The target is large ribosomal subunit protein uL23 from Dehalococcoides mccartyi.

Target sequence: MNLYEVLRRPLISEKNSVHATQNKYAFEIAKGANKRMVKLAVEQAFNVTVEDVNMLHIPGKQKRMGRNLIQTAGLRKAIITLKEGDKITLFEGV

Starting antibody Fv, numbered sequentially along each chain: VH: QVQLVQSGAEVKKPGSSVKVSCKASGGNFSTASINWVRQAPGQGLEWMGGISLLFDMANYAQKFQGRVTITADKSTSTAYMELSSLRSEDTAVYYCARFVQVEKGSPEKKLVWGQGTTVTVSS VL: QSVLTQPPSASGTPGQRVTISCSGSSSNIGGADVNWYQQLPGTAPKLLIYDNNKRASGVPDRFSGSKSGTSASLAISGLQSEDEADYYCAANDDMEMSPVFGGGIKLTVL

Backbone model:
Amino acid sequence: MNLYEVLRRPLISEKNSVHATQNKYAFEIAKGANKRMVKLAVEQAFNVTVEDVNMLHIPGKQKRMGRNLIQTAGLRKAIITLKEGDKITLFEGV
Amino acid sequence: QVQLVQSGAEVKKPGSSVKVSCKASGGNFSTASINWVRQAPGQGLEWMGGISLLFDMANYAQKFQGRVTITADKSTSTAYMELSSLRSEDTAVYYCARFVQVEKGSPEKKLVWGQGTTVTVSS
Amino acid sequence: QSVLTQPPSASGTPGQRVTISCSGSSSNIGGADVNWYQQLPGTAPKLLIYDNNKRASGVPDRFSGSKSGTSASLAISGLQSEDEADYYCAANDDMEMSPVFGGGIKLTVL
């Protein structure tokens, strides 16, 4: 798996905290990604040192599709803790 | 190395739209962030928005929210900025810009600018 | 009405050291790195300084940047006539969720 395929998207709407306190960042990650792959992907993409990775699996919901119930796809999420002093800038401006 | 080449100058009427292209060559476009900055005559730089190709996500300055759309086509390595409902005060030079690493693995960066696209809005 | 504040102009004589200031807040300069741009007349802006104090490729070492609290400075030592240009600071802003620029400062070399 290509390292750039490990990180699907940042979970910006739940975070916030650039003035927050804890140096933690959340990403949706690809299926089959493990902690090591997530650590390497984040370190390579953002040139930071990752101290910890917490992996979460959020199961899908049941939905009505016509007359049938189906299970929507779940979400795989990683919460990344960076070394003190390191930051991720999700949008590199000018 | 990395170059950004923009589409040519445009003259537009108030109320119309303009779409400026920015073609990248060199570097890895699929992981780039492309920014759009404009400069009205005699004025300073104004950030309009940008797109992260790594995440396929666009972000816009509040002033332009609802009037600007930034997109990209990875197959042609081209970013686009479309500004709608043009007014005379939208007359400006529009730039695309991108940070690049000087060498692979190097912490040293540079910012590459397109040549600019003059958009004149007049009745 | 730029979010970052720069004086509108500055001047110096050849050989002099000049310092160009940029004032912001805790939501931008106080928590984010500062970049500096030079814009020569009729040209696109050019990156001089990134990450507060790192010179971009090809920039002479007489250009230096620094940051303290919510303010940043660009210093030019050994001022030369070709340094006559507009200079802009920029930083990401947490409240705007976007980069913000200073209004620019016109440097005149007398």

All structures and binding outcomes here are computational predictions, with no laboratory measurement behind them.

Round 1 makes light N92T in CDR-L3, which is predicted to impair binding. The mutation trades an amide for a branched hydroxyl side chain, but neither version can be placed reliably on the target, so contacts cannot explain the loss. The starting design remains the incumbent.

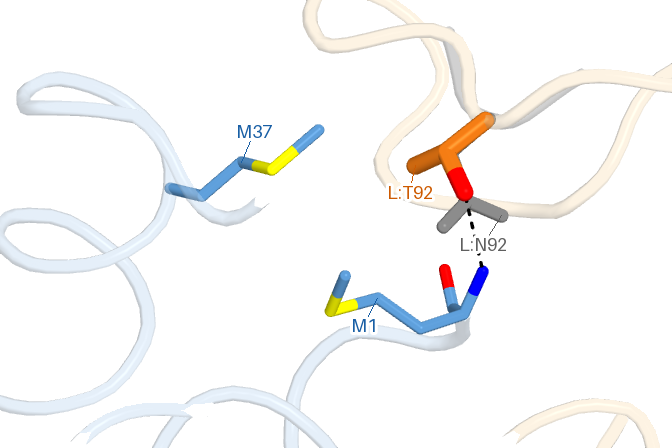
Light N92T near target M1 and M37, with the old binder laid onto the new pose, the old side chain gray, the new one orange and target residues blue. Each close-up shows one of several predicted models, with close polar atoms joined by dashes; the discussion ignores those that don't recur across predictions.

In round 2, heavy F99P in CDR-H3 is predicted to be damaging and is dropped. Proline removes an aromatic ring and constrains the backbone; either could matter, but the binding geometry is uncertain before and after.

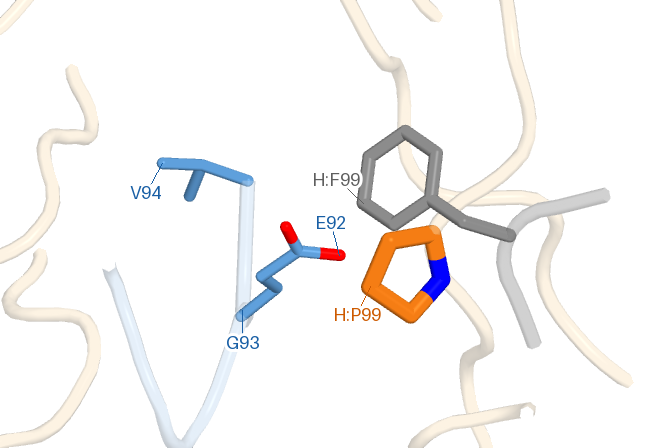
Heavy F99P beside target E92, G93 and V94.

Heavy N59L in CDR-H2, round 3, is predicted to be tolerated. Replacing an amide with a similarly sized hydrocarbon leaves the pose unresolved, and the incumbent stays.

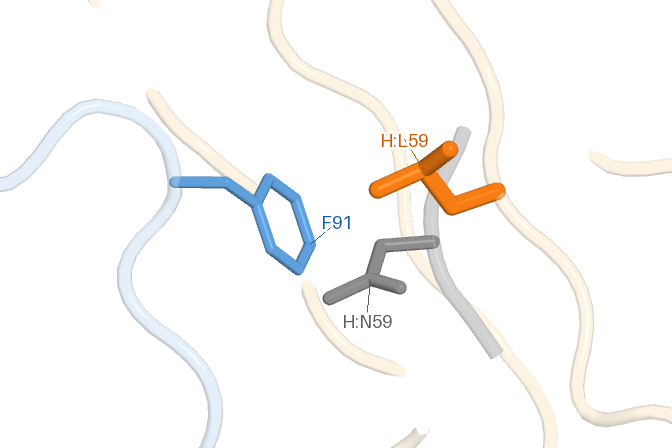
Heavy N59L near target F91.

Round 4 tries light P99L in CDR-L3 and is predicted to impair binding. Leucine adds bulk and frees the backbone, though there are no dependable contacts to interpret. Proline stays.

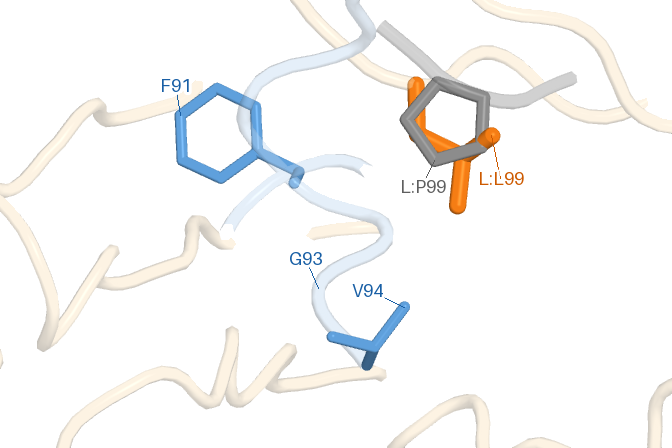
Light P99L with target F91, G93 and V94.

Round 5 combines heavy N59M/light N92L, a pair predicted to be damaging. Both CDR asparagines become hydrophobic, and the complex remains ill defined. The loss cannot be assigned to either mutation, and neither is kept.

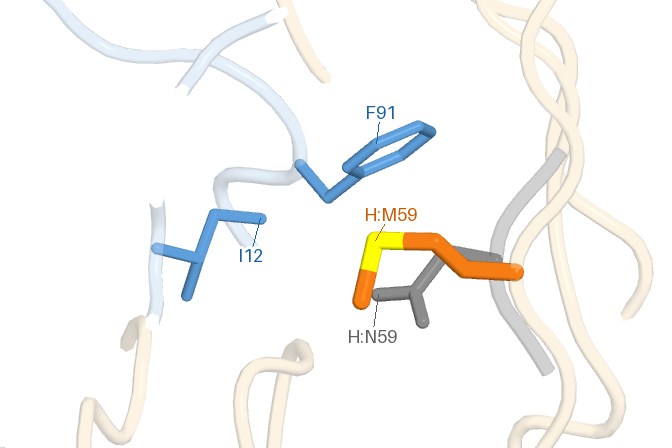
Heavy N59M near target I12 and F91, with the old binder laid onto the new pose.

In round 6, heavy S30R in CDR-H1 is predicted to improve binding. A credible pose now appears, with the arginine lying against Y4 in a target helix. Its long side chain and flat guanidinium group plausibly cover an aromatic ring better than serine can. This variant becomes the incumbent.

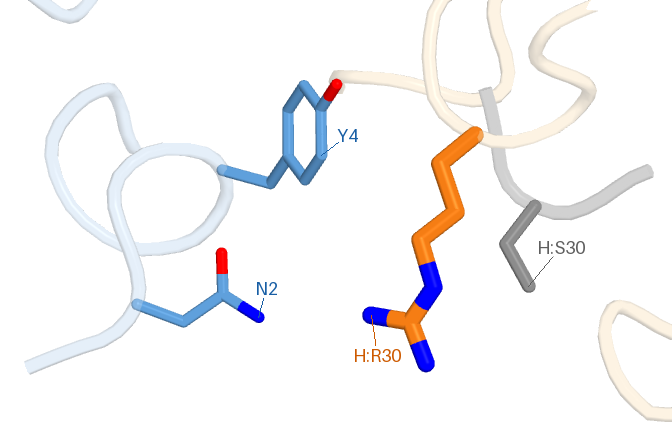
Heavy S30R beside target N2 and Y4.

Round 7, heavy F55R in CDR-H2, is predicted to be severely damaging. The incumbent's phenylalanine nestles among target L7, R8, R9, P10, F27 and F46, whereas the variant has no reliable placement. Arginine probably fits this largely hydrophobic patch poorly and brings positive charge close to target R8 and R9. Phenylalanine stays.

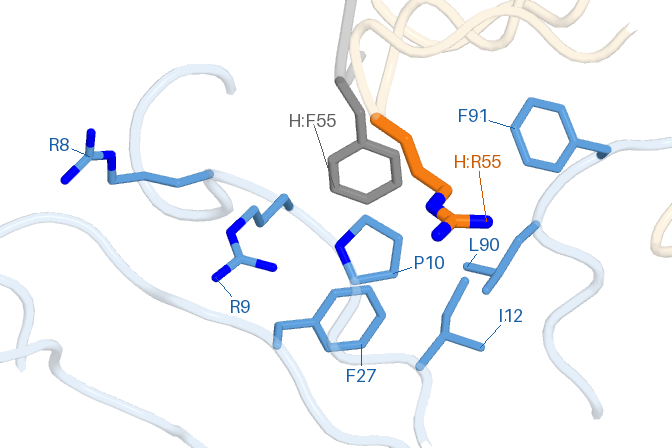
Heavy F55R laid onto the earlier pose, among target R8, R9, P10 and F27.

Heavy F55I/L111F, round 8, is predicted to impair binding greatly and is discarded. It alters both the CDR-H2 ring on the target F27 patch and the CDR-H3 leucine against target V94, and the pose becomes uncertain. Isoleucine may underfill the first site, or phenylalanine may crowd the second; this round cannot separate them.

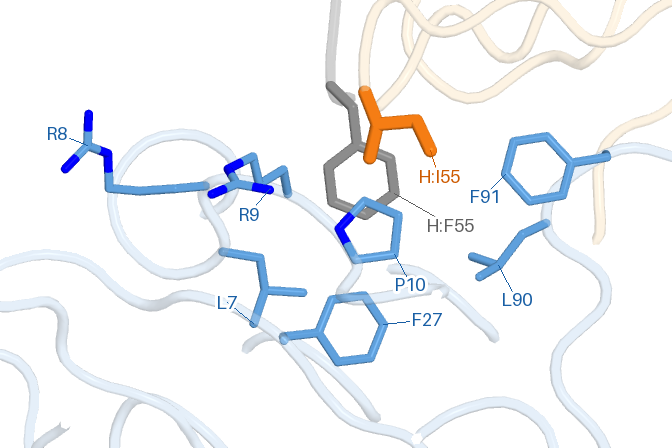
Heavy F55I with target L7, R8, R9, P10 and F27.

Round 9 pairs heavy P107K/light P99V and is predicted to improve binding greatly. In CDR-H3, proline has no consistent partner, while lysine forms a salt bridge with target D86 and a hydrogen bond to the backbone of target N47. In CDR-L3, valine keeps proline's contact with target G93 and adds V94, the target's last residue. Heavy F99 loses its contact with target G93. Charge pairing and added hydrophobic packing could both contribute, and the mutations enter the incumbent together.

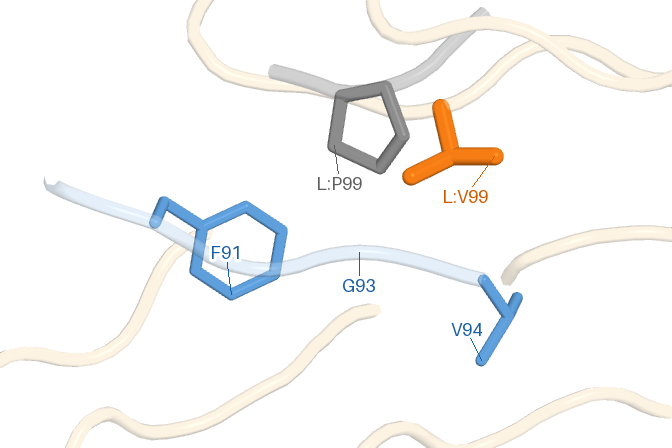
Light P99V beside target F91, G93 and V94.

For round 10, heavy L54F in CDR-H2 is predicted to be damaging. Leucine rests on target F46; phenylalanine instead meets target Y4, L7 and A45, while heavy F55 loses target R8. The larger ring may disturb its neighbour's fit, so broader contact need not be better contact. Leucine is retained.

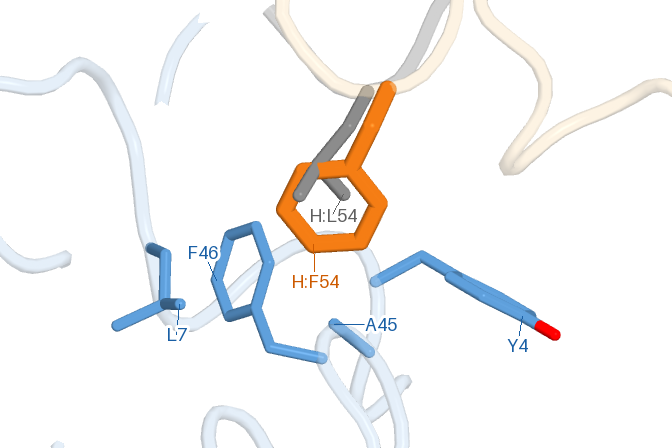
Heavy L54F among target Y4, L7, A45 and F46.

Round 11 makes the reversion heavy R30S, which is predicted to impair binding. Serine gives up arginine's contact with target Y4 and finds no lasting replacement. Heavy N28 now touches that tyrosine, apparently without compensating. This agrees with round 6, and arginine stays.

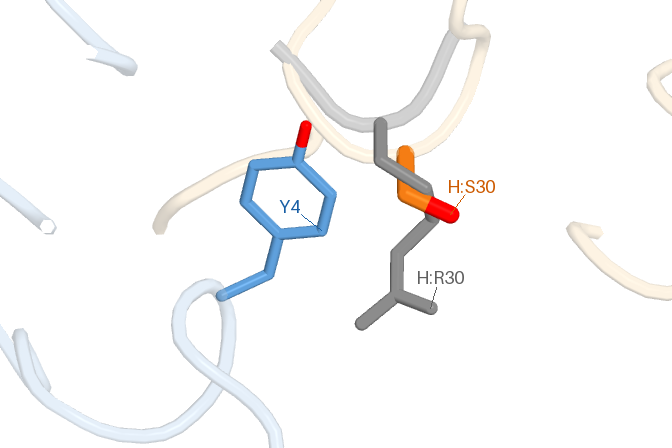
Heavy R30S next to target Y4.

In round 12, heavy T31W in CDR-H1 is predicted to be tolerated. Tryptophan keeps threonine's contacts with target Y4 and A45 and extends to target L3 and Q44, but heavy S33 no longer packs against target E92. Gain and loss may cancel, and the incumbent stands.

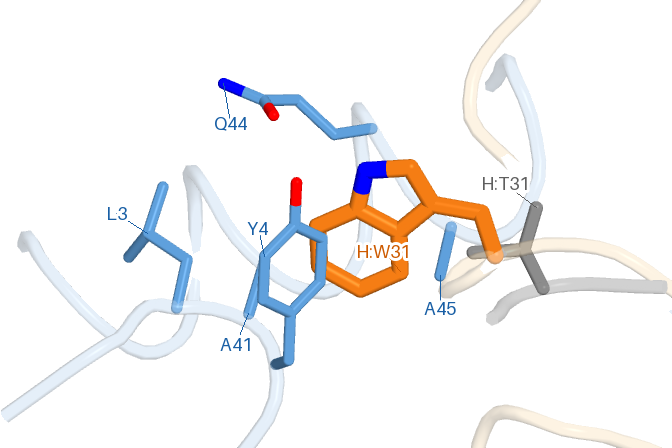
Heavy T31W with target L3, Y4, Q44 and A45.

Heavy F99D/light N35S, round 13, is predicted to be damaging. Aspartate loses the ring's packing against target E92 and may be repelled by that glutamate. In CDR-L1, asparagine hydrogen-bonds to the backbone of target V94, which the shorter serine only grazes. Light V99 also loses target G93. Heavy L111 gains contact with target V94, and light D51 a salt bridge with target K87, but these seem insufficient. Either mutation could be responsible, and both are dropped.

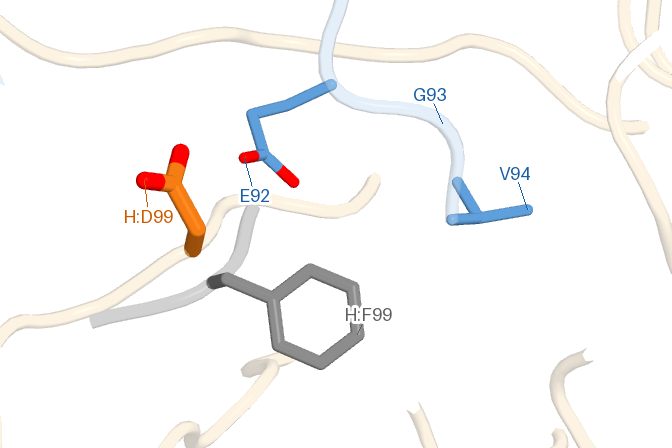
Heavy F99D beside target E92, G93 and V94.

Round 14 introduces heavy L53V in CDR-H2, predicted to be advantageous. Neither residue holds a steady contact with the target, but neighbouring heavy L54 shifts from target F46 to Y4. The smaller, branched valine may change how the loop sits, although the contacts offer no direct explanation. It joins the incumbent.

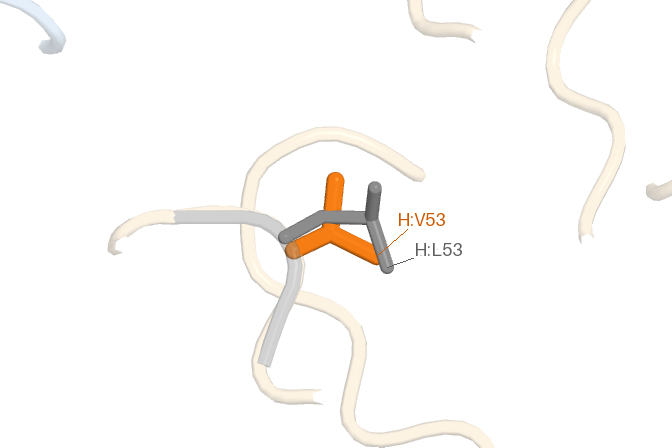
Heavy L53V, with no target residue close enough to draw.

In round 15, heavy T31N leaves predicted binding about the same. Asparagine keeps target A45 and exchanges packing on target Y4 for a hydrogen bond to the backbone of target Q44. Heavy N28 gains contact with target Y4 as heavy L54 loses it. The position appears permissive, and threonine stays.

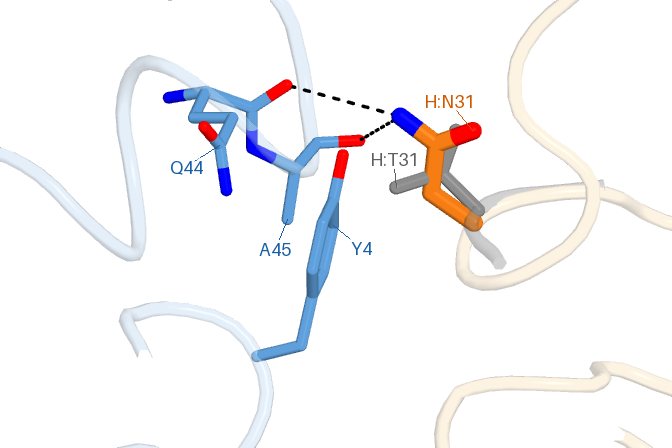
Heavy T31N near target Y4, Q44 and A45.

Round 16, heavy N35V/F55I, is predicted to impair binding severely and is rejected. In the incumbent, heavy N35 in CDR-H1 touches target F91, G93 and V94 and hydrogen-bonds to the backbone of target E92 and V94. A valine side chain cannot make those bonds, isoleucine removes the ring from the target F27 patch, and no trustworthy pose remains. Every replacement of heavy F55 accompanies a large predicted loss, though isoleucine is never tested alone.

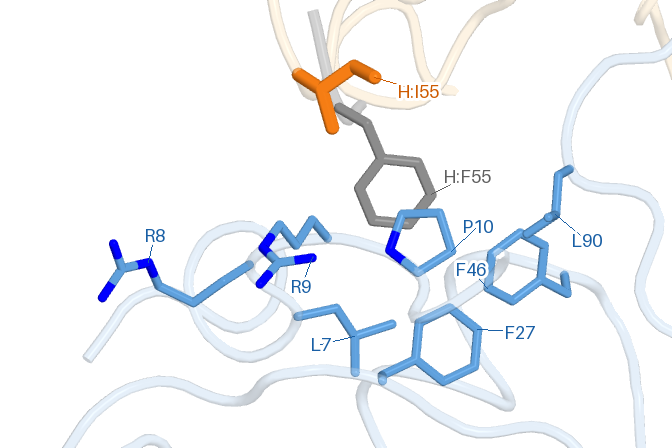
Heavy F55I laid onto the earlier pose, among target L7, P10, F27 and F46.

Heavy Q101H in CDR-H3, round 17, is predicted to be neutral. Glutamine's hydrogen bond to target N47 gives way to histidine packing against the same residue, and heavy F99 regains target G93. The exchange seems roughly even, so the incumbent is unchanged.

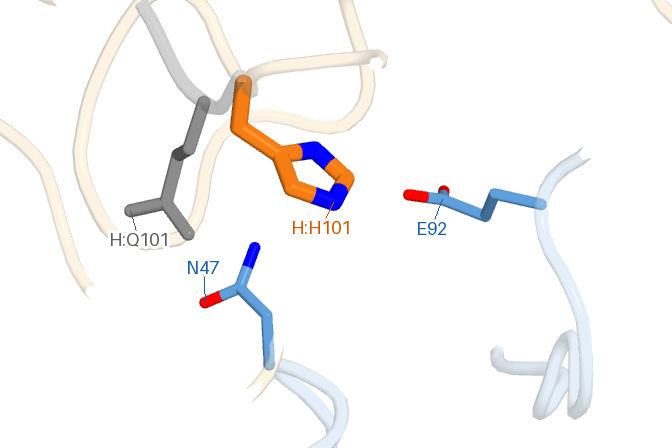
Heavy Q101H with target N47 and E92.

Round 18 tests light V99Y, which is predicted to be damaging. Tyrosine meets target E92 in place of valine's partners, target G93 and V94. Heavy N35 loses its packing on those residues too, and heavy W47 loses target F91. New contacts form from heavy S33 to the target L90 backbone, heavy S52 to target F91, and light D51 to target K87. The bulky ring probably displaces the target's tail into a less favourable arrangement, and valine stays.

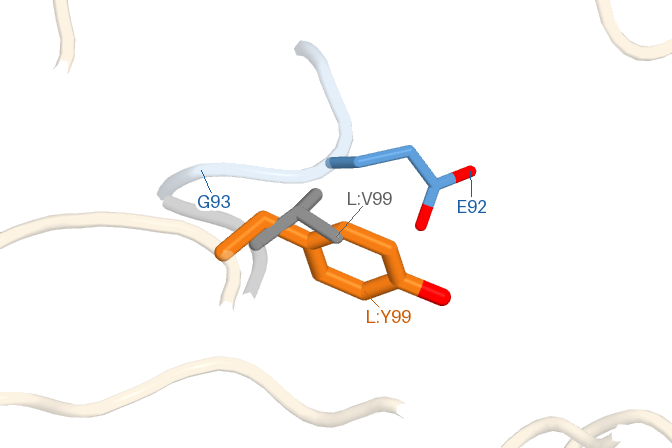
Light V99Y near target E92 and G93, with the old binder laid onto the new pose.

The best design overall is the round 14 incumbent, carrying heavy S30R/L53V/P107K and light P99V. It is predicted to bind far better than the start, with moderate confidence in the modelled interface.

Final sequence: VH: QVQLVQSGAEVKKPGSSVKVSCKASGGNFRTASINWVRQAPGQGLEWMGGISVLFDMANYAQKFQGRVTITADKSTSTAYMELSSLRSEDTAVYYCARFVQVEKGSKEKKLVWGQGTTVTVSS VL: QSVLTQPPSASGTPGQRVTISCSGSSSNIGGADVNWYQQLPGTAPKLLIYDNNKRASGVPDRFSGSKSGTSASLAISGLQSEDEADYYCAANDDMEMSVVFGGGIKLTVL

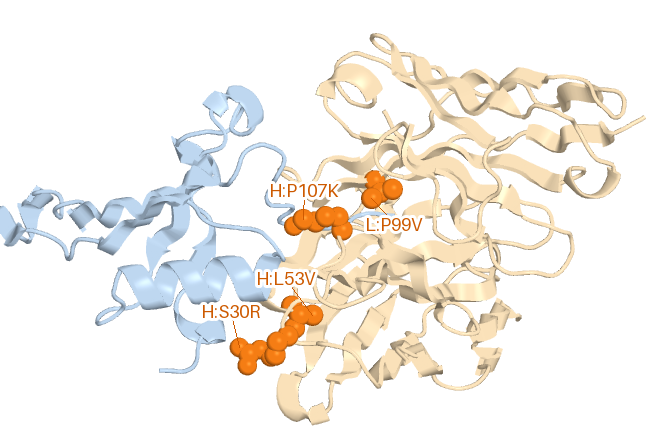
The whole final complex, with the target pale blue, the binder pale orange and side chains that differ from the start as orange spheres.

Against this target, the predictions favour phenylalanine at heavy 55, seated on target L7 through P10, F27 and F46. Nearby, target Y4 is best served by arginine at heavy 30, supported by heavy N28, T31 and L54. Valine is preferred to leucine at heavy 53, probably indirectly.

They also favour a close fit around the target's tail, F91 through V94. Heavy S33, heavy N35, light N35 and light Y37 supply polar groups for its backbone, while heavy W47, F99 and L111 and light M97, V99 and F101 provide hydrophobic packing. Complementary charges complete the site: heavy K107 with target D86, heavy K109 with target E92, and light D33 with target K87.

Heavy 31 and 101 accept the alternatives tried without predicted gain. The predictions argue against replacing heavy F55, shortening heavy R30 to serine, or placing large rings at heavy 54 or light 99. Heavy F99 and both N35 residues are also best retained, though the evidence for the asparagines comes only from paired mutations.